Client: The target is bacterial tRNA 2-thiouridine synthesizing protein A, with this sequence: MKHFLDITRETCPMTFVKVKLKLAQINKGEQLEVLLNEGEPLENVPRSCEEQGFKVLSNEPTDEEGKHMLVIEK

The starting design is a 93-residue minibinder: SNEELLALLSEDKLEEYREDFELWYGKAKKVIKAAVKKYSSKSDVKEAVRELKADLKAAAREILGDDKAPAKELLYAAVMIMGREKLEAVKNN

Predicted structure:
Amino acid sequence: MKHFLDITRETCPMTFVKVKLKLAQINKGEQLEVLLNEGEPLENVPRSCEEQGFKVLSNEPTDEEGKHMLVIEK
Amino acid sequence: SNEELLALLSEDKLEEYREDFELWYGKAKKVIKAAVKKYSSKSDVKEAVRELKADLKAAAREILGDDKAPAKELLYAAVMIMGREKLEAVKNN
Repeated sequence: MKHFLDITRETCPMTFVKVKLKLAQINKGEQLEVLLNEGEPLENVPRSCEEQGFKVLSNEPTDEEGKHMLVIEK
Repeated sequence: SNEELLALLSEDKLEEYREDFELWYGKAKKVIKAAVKKYSSKSDVKEAVRELKADLKAAAREILGDDKAPAKELLYAAVMIMGREKLEAVKNN
């Protein structure tokens, strides 16, 4: 099951906090797609997720300039 | 557990914490900047990381207190990772 979260209107630390909240609310083995901005969010969110024990399955630019799509597995 | 407690937070409740989290994050960035400046000419990143951890814990206690524990540990981990990386970057310059 895939879940989606758009944090392009957030700045750190709310970016990471909202991603972690969503991950806490989904089941183990489910995936979360996160749309985020380049810069501080892209620098911090994937790394913080990995430190917390979540797997970043992919991190790809989108067709919108300056935005990336992460896929994270709980 | 912290994950179980975090899962109980609604988005509305999380928004009540926004200003505190932003304030703490702003202070944490200042603490990191000061640590980078203090150790900019040097050598012992391990000691710098230890001091940074203590300073960030003190800042978090000051601003967040003990009552926001479910989200506080998430912010510690994220900020400590950023501070460690910035200190390690100094070592390479």

Consultant: All the structures and binding effects discussed here are computed predictions, not measurements.

Client: The first variant is Y25R. The binder's Tyr25, in helix 2, rests against the target's Cys12, Pro13 and Glu40 and hydrogen-bonds to that glutamate. Hypothetically, would Y25R make binding worse or better?

Consultant: Worse, by prediction, so the starting design remains the baseline. The variant has no reliable bound arrangement. Arginine might seem a natural partner for Glu40, but its flexible chain probably cannot replace the packing of a flat ring.

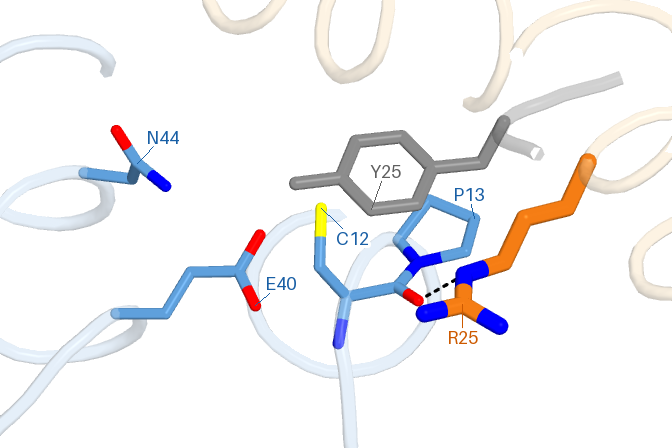
Y25R beside the target's Cys12, Pro13, Glu40 and Asn44, with the old side chain gray, the new one orange and target residues blue. Each close-up shows one of several predicted models, with close polar atoms joined by dashes; only those that persist from model to model count as bonds in the text.

Client: Glu15, also in binder helix 2, forms a salt bridge with the target's Lys18 but lies near its like-charged Glu10. Is E15Y predicted to improve on the baseline?

Consultant: No, it is a large step backward, and the binder cannot be placed with confidence. Losing the salt bridge may cost more than relieving the repulsion gains.

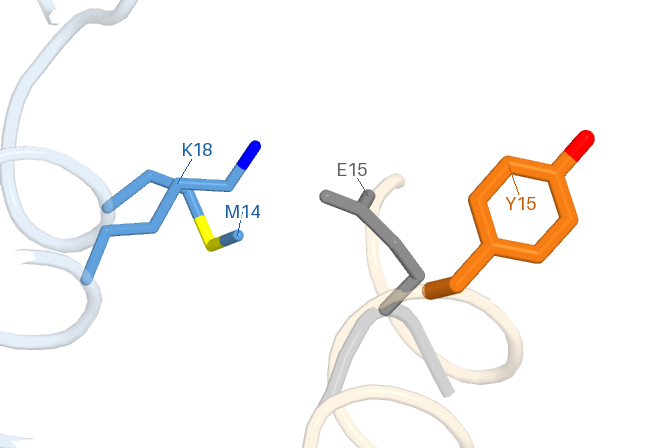
E15Y with the target's Met14 and Lys18.

Client: In binder helix 4, Ile81 touches the target's Arg47, Ser48 and Glu51. Quick question: does I81F make it bind better?

Consultant: No, it is predicted to bind far worse. There is no dependable complex to inspect, but the rigid phenyl ring may be too bulky to fit against this target helix.

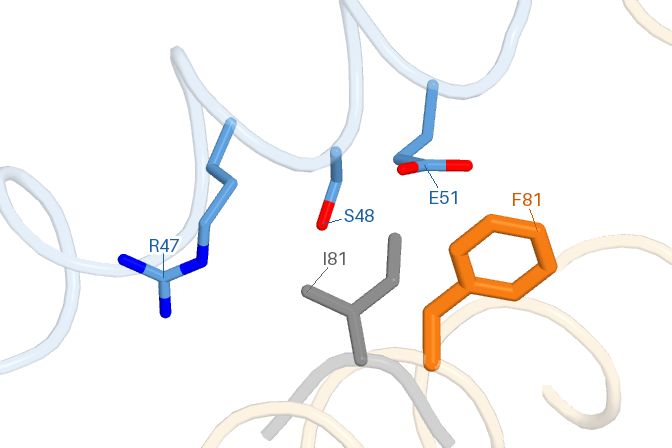
I81F laid onto the earlier pose, with the target's Arg47, Ser48 and Glu51.

Client: Trp24, in binder helix 2, makes no lasting contact with the target. Should W24F go into the affinity-maturation round?

Consultant: Yes, it seems to boost predicted binding greatly, and it joins the baseline. Phe24 makes no lasting contact either, but the binder's Ala7 now meets the target's Gln25, and binder Leu75 meets target Phe16. A smaller ring might let the binder's helices settle differently, though the contacts at position 24 do not explain the gain.

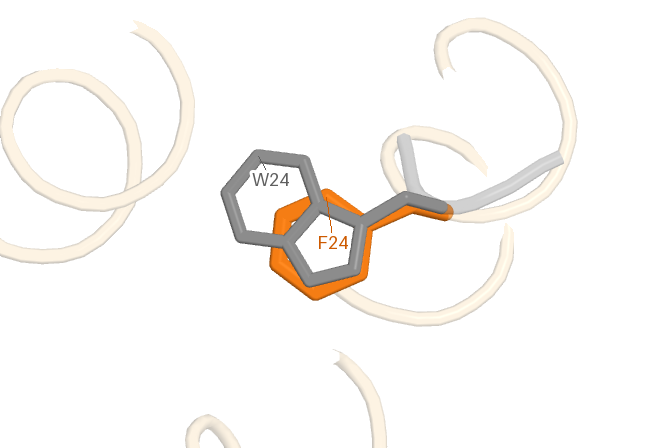
W24F, with no target residue near enough to be drawn.

Client: Next is K13D/Y25R, both in helix 2. The binder's Lys13 has no steady target partner, while Tyr25 now touches the target's Cys12, Pro13, Phe16 and Glu40, hydrogen-bonding to Glu40 and Asn44. Say whether the pair hurts or helps.

Consultant: It hurts predicted binding badly and leaves the docking uncertain. Y25R is already unfavorable alone in the starting design, so it is the likelier cause, but the share of K13D cannot be separated.

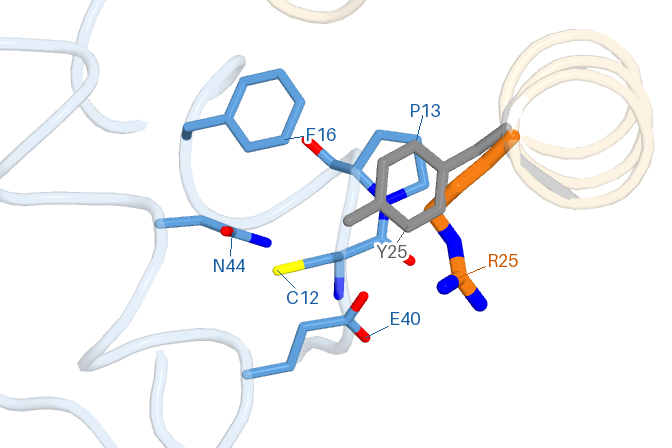
Y25R laid onto the earlier pose, with the target's Cys12, Pro13, Phe16, Glu40 and Asn44.

Client: The binder's Arg18, in helix 2, forms a salt bridge with the target's Glu10, lies against its Met14 and sits near its positive Lys18. In what direction, if any, would R18N move binding?

Consultant: Sharply downward in the prediction, with no trustworthy placement on the target. Asparagine is short and neutral, so it presumably gives up both the charge pairing and the packing along Met14.

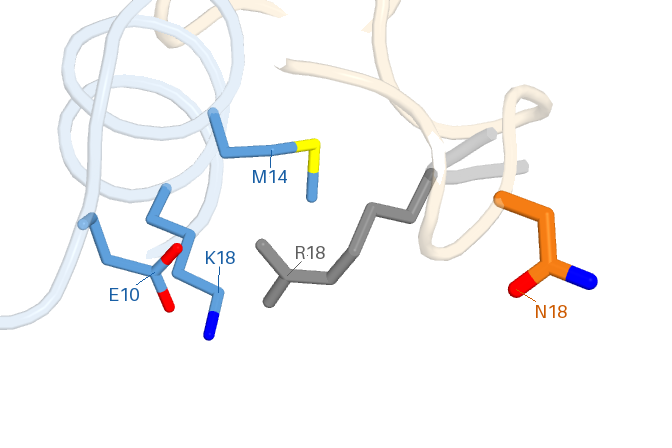
R18N laid onto the earlier pose, with the target's Glu10, Met14 and Lys18.

Client: Phe21, in binder helix 2, covers the target's Met14 and Val17. Would F21V make this binder worse or better at binding?

Consultant: Far worse, as modelled. Val21 touches the target's Pro13 instead. Contacts also rearrange elsewhere: the binder's Leu9 gains target Leu21 and Gln25, while helix 1 loses packing on target Leu21 and Ala24. Valine is probably too small to cover the nonpolar patch under the ring.

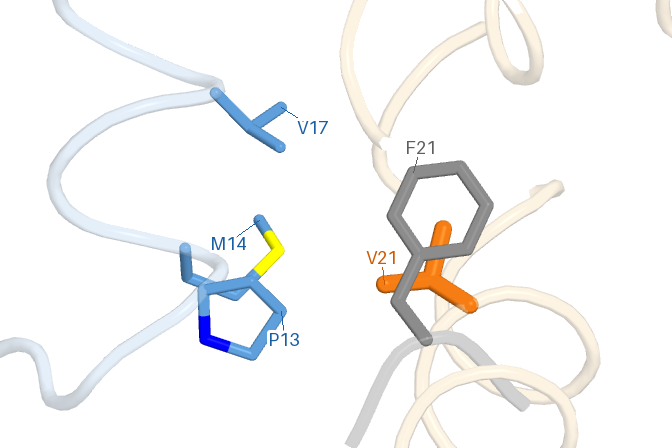
F21V with the target's Pro13, Met14 and Val17.

Client: Glu22, in binder helix 2, only grazes the target's Thr11, Pro13 and Met14. Leu74, in binder helix 4, contacts the target's Val17 and Lys20. Is E22M/L74W expected to be an improvement on the baseline?

Consultant: No, a long step backward. Met22 packs against the target's Pro13, and Trp74 against its Lys20, Leu21 and Ala24, but binder helix 1 loses contacts with those last two. The bulky tryptophan may compete with helix 1 for the same surface, although neither substitution can be blamed alone.

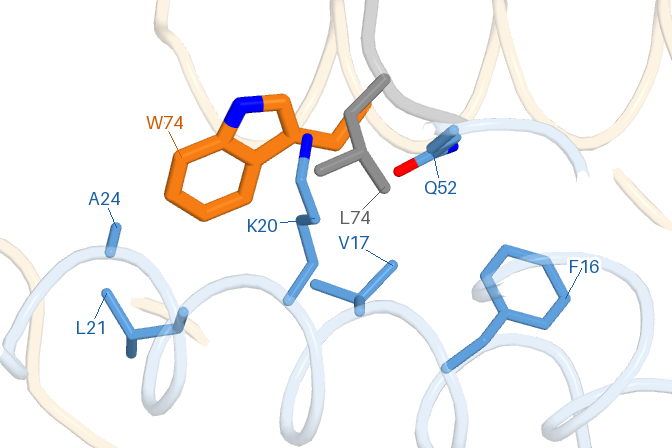
L74W with the target's Phe16, Val17, Lys20, Leu21, Ala24 and Gln52.

Client: Glu85, in binder helix 4, lies along the target's Arg47 and forms a salt bridge with it, close to the target's negative Glu51. Does E85I improve binding?

Consultant: No, computed binding is much worse, and no convincing complex emerges. Isoleucine cannot pair with the charge of Arg47. As at binder position 15, the salt bridge appears to be worth a nearby like charge.

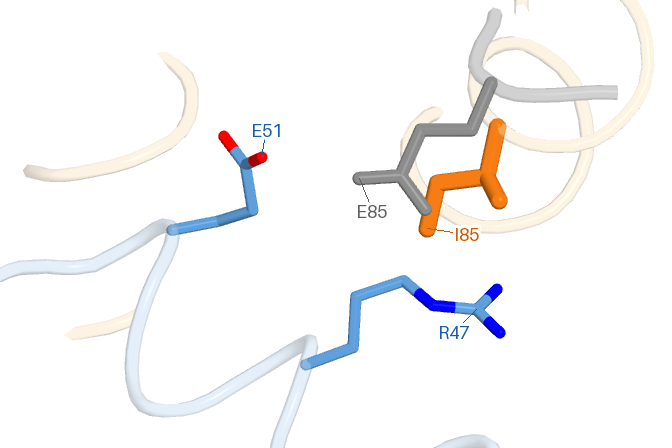
E85I laid onto the earlier pose, with the target's Arg47 and Glu51.

Client: In the current baseline, the binder's Ile81 packs only against the target's Glu51. Should I81E go into affinity maturation?

Consultant: It is optional, as predicted binding seems about the same, and the baseline keeps isoleucine. Glu81 still touches Glu51 despite their like charges. A flexible side chain can perhaps turn its charge toward water, which would make this position more tolerant of charge than of phenylalanine's bulk.

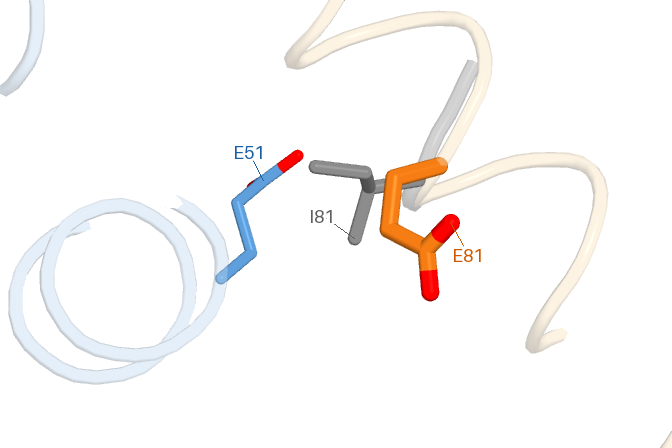
I81E with the target's Glu51.

Client: Back to the binder's Tyr25, with its ring against the target's Cys12, Pro13 and Phe16 and its hydrogen bonds to Glu40 and Asn44. Tell me whether Y25L hurts or helps.

Consultant: It hurts severely in the prediction, leaving the binding geometry unresolved. Leucine is nonpolar but has neither ring nor hydroxyl, which suggests that hydrophobicity alone is not enough here.

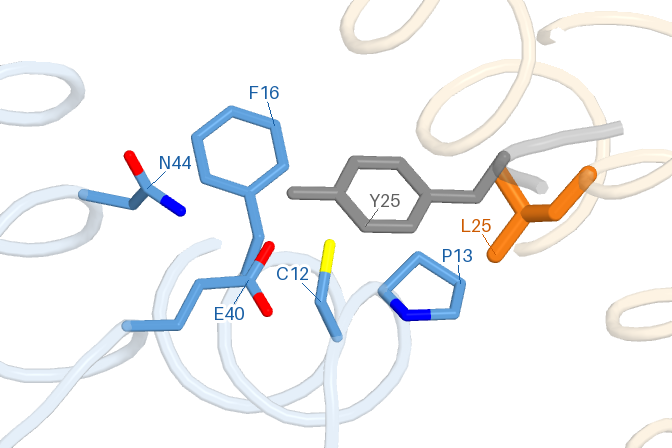
Y25L with the target's Cys12, Pro13, Phe16, Glu40 and Asn44.

Client: L9V/Y25N replaces that same tyrosine along with Leu9, a binder loop residue that brushes the target's Leu21 and Gln25. Which way, if any, would binding move?

Consultant: Steeply downward, as computed, and the binder shifts on the target. Val9 contacts target Leu21, while Asn25 and the binder's Lys29 hydrogen-bond to the backbone of target Cys12. The binder's Glu3 loses its salt bridge to the target's Lys74. Losing the tyrosine is the plausible cause, given its other replacements, but L9V may contribute.

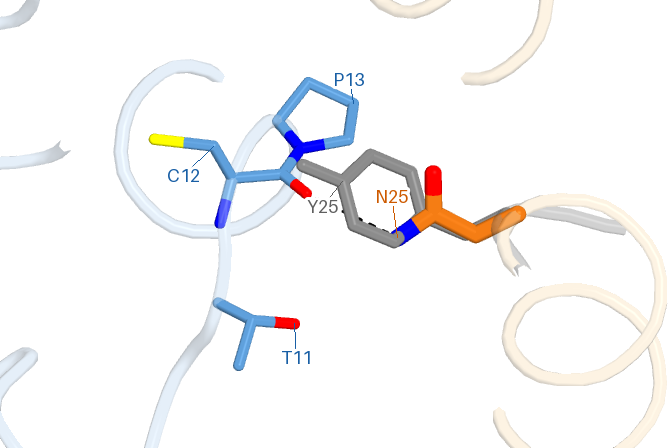
Y25N with the target's Thr11, Cys12 and Pro13, the old binder laid onto the new pose.

Client: F21L returns to the binder's ring over the target's Met14 and Val17. Hypothetically, is binding worse or better?

Consultant: Much worse, by prediction. Leu21 of the binder keeps Met14 but misses Val17, and the binder's Ala7 loses its hold on the target's Ala24 and Gln25. Together with valine, this suggests that the patch needs the reach and broad face of phenylalanine.

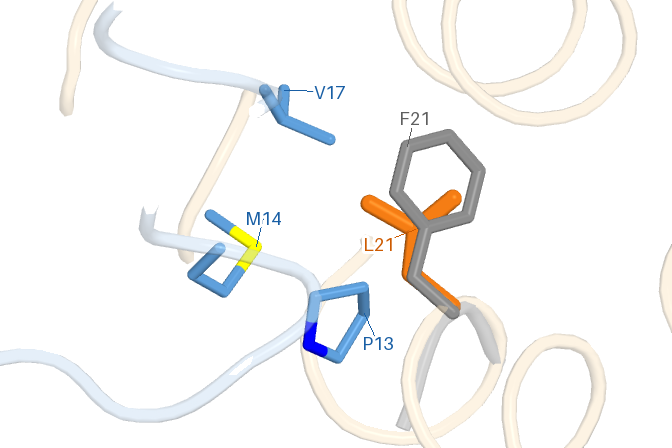
F21L with the target's Pro13, Met14 and Val17.

Client: In binder helix 4, Ala77 has no regular target contact and Ala78 touches the target's Phe16. Is the A77K/A78H variant predicted to improve on the baseline?

Consultant: Yes, an improvement, and both substitutions are carried forward with W24F. His78 keeps Phe16, adds packing against the target's Asn44 and Ser48, and hydrogen-bonds to its Asn44 and Glu51. Lys77 only skims Glu51. Histidine seems suited to this border between nonpolar and polar surface, offering both a ring and hydrogen-bonding nitrogens, but the gain belongs to the pair.

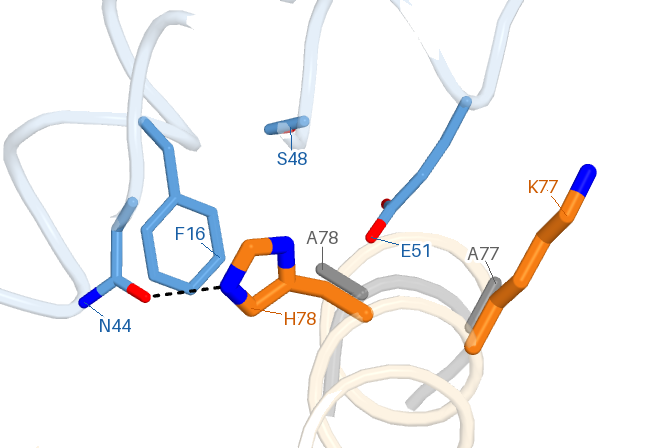
A77K/A78H with the target's Phe16, Asn44, Ser48 and Glu51.

Client: The binder's Leu74 now sits against the target's Phe16, Val17 and Lys20. Quick question: does L74Y make it bind better?

Consultant: Yes, predicted binding goes up, and L74Y enters the baseline. Tyr74 keeps those partners and hydrogen-bonds to the target's Ser48, while binder His78 gains contact with target Arg47. Tyrosine probably works by preserving the packing while extending a hydroxyl to a polar neighbor. The earlier tryptophan instead leaves Val17 for surface used by binder helix 1.

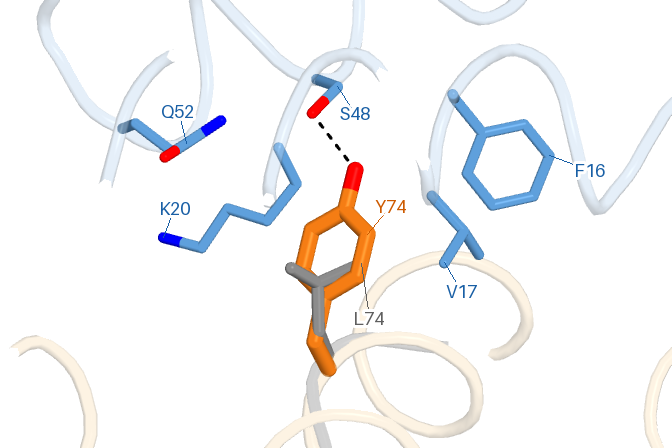
L74Y with the target's Phe16, Val17, Lys20, Ser48 and Gln52.

Client: Y74L/H78A replaces both of those binder rings, which together touch the target's Phe16, Val17, Lys20, Asn44, Arg47 and Ser48, and leaves Lys77 in place. Should it go into the maturation round?

Consultant: No, it seems to undermine modelled binding, so the baseline stands. Leu74 touches Val17 and Lys20, and Ala78 touches Phe16, but the hydrogen bonds to Ser48 and Asn44 are gone. The binder's Leu6 also loses target Lys20. This supports the value of the two rings together, without isolating either.

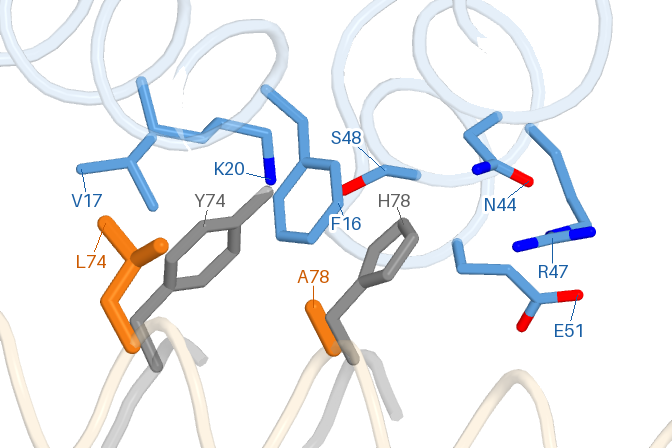
Y74L/H78A with the target's Phe16, Val17, Lys20, Asn44, Arg47, Ser48 and Glu51.

Client: In this baseline, the binder's Tyr25 contacts the target's Cys12, Pro13, Phe16 and Glu40 and hydrogen-bonds to its Asn44. Say whether Y25K hurts or helps.

Consultant: It is predicted to hurt a great deal. Lys25 makes only a hydrogen bond to the Cys12 backbone. The binder's Lys29 loses its salt bridge to Glu40, and helix 4 loses some packing on the target's Arg47 and Glu51. As with arginine, a positive chain appears to be a poor substitute for the ring.

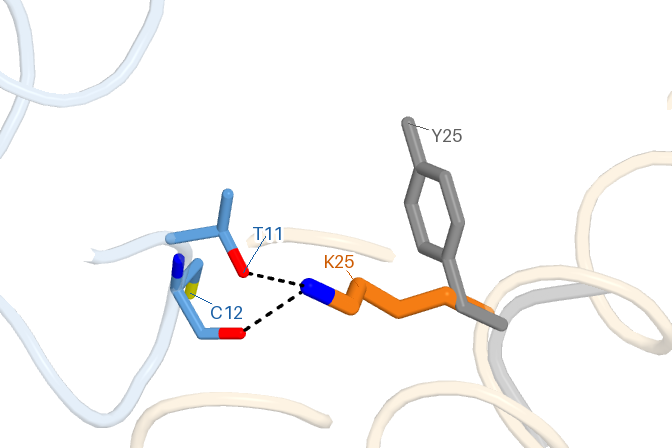
Y25K with the target's Thr11 and Cys12, the old binder laid onto the new pose.

Client: Which design comes out best overall?

Consultant: The one carrying W24F/L74Y/A77K/A78H. It is predicted to bind far better than the starting design, and its interface is modelled with confidence. Its sequence is: SNEELLALLSEDKLEEYREDFELFYGKAKKVIKAAVKKYSSKSDVKEAVRELKADLKAAAREILGDDKAPAKEYLYKHVMIMGREKLEAVKNN

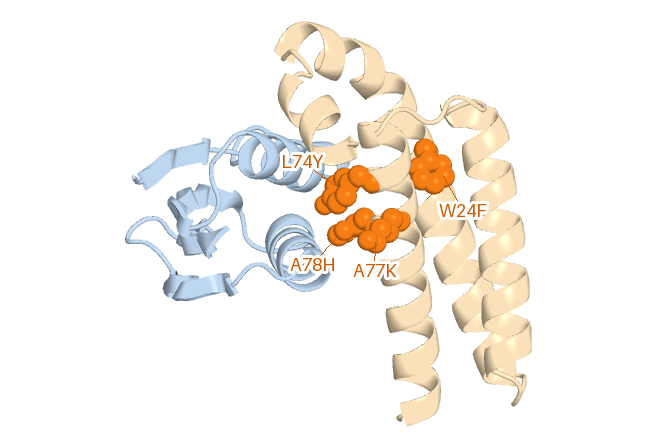
The whole final complex, with the target pale blue, the binder pale orange and the side chains of W24F/L74Y/A77K/A78H as orange spheres.

Client: What does this target want from a binder, then?

Consultant: The predictions favor aromatic side chains over the target's nonpolar Pro13, Met14, Phe16 and Val17. Binder helix 2 supplies Phe21 and Tyr25, whose hydroxyl also reaches target Asn44. In helix 4, they favor rings that both pack and hydrogen-bond: Tyr74 toward target Ser48, and His78, introduced with Lys77, toward Asn44. Away from direct contact, phenylalanine is preferred to tryptophan at binder position 24.

Around that center, they favor keeping complementary charges, with the binder's Glu15, Arg18 and Glu85 facing the target's Lys18, Glu10 and Arg47, respectively. Helix 1's packing on the target's Leu21, Ala24 and Gln25 also looks worth preserving, since several weaker variants lose part of it.

They argue against giving up those salt bridges to remove a nearby repulsion, shrinking the binder's Phe21 to valine or leucine, or trading its Tyr25 for arginine, lysine, leucine or probably asparagine. Tryptophan at binder position 74 is suspect, though it appears only alongside E22M. Binder position 81 accepts isoleucine or glutamate, but phenylalanine is best avoided there.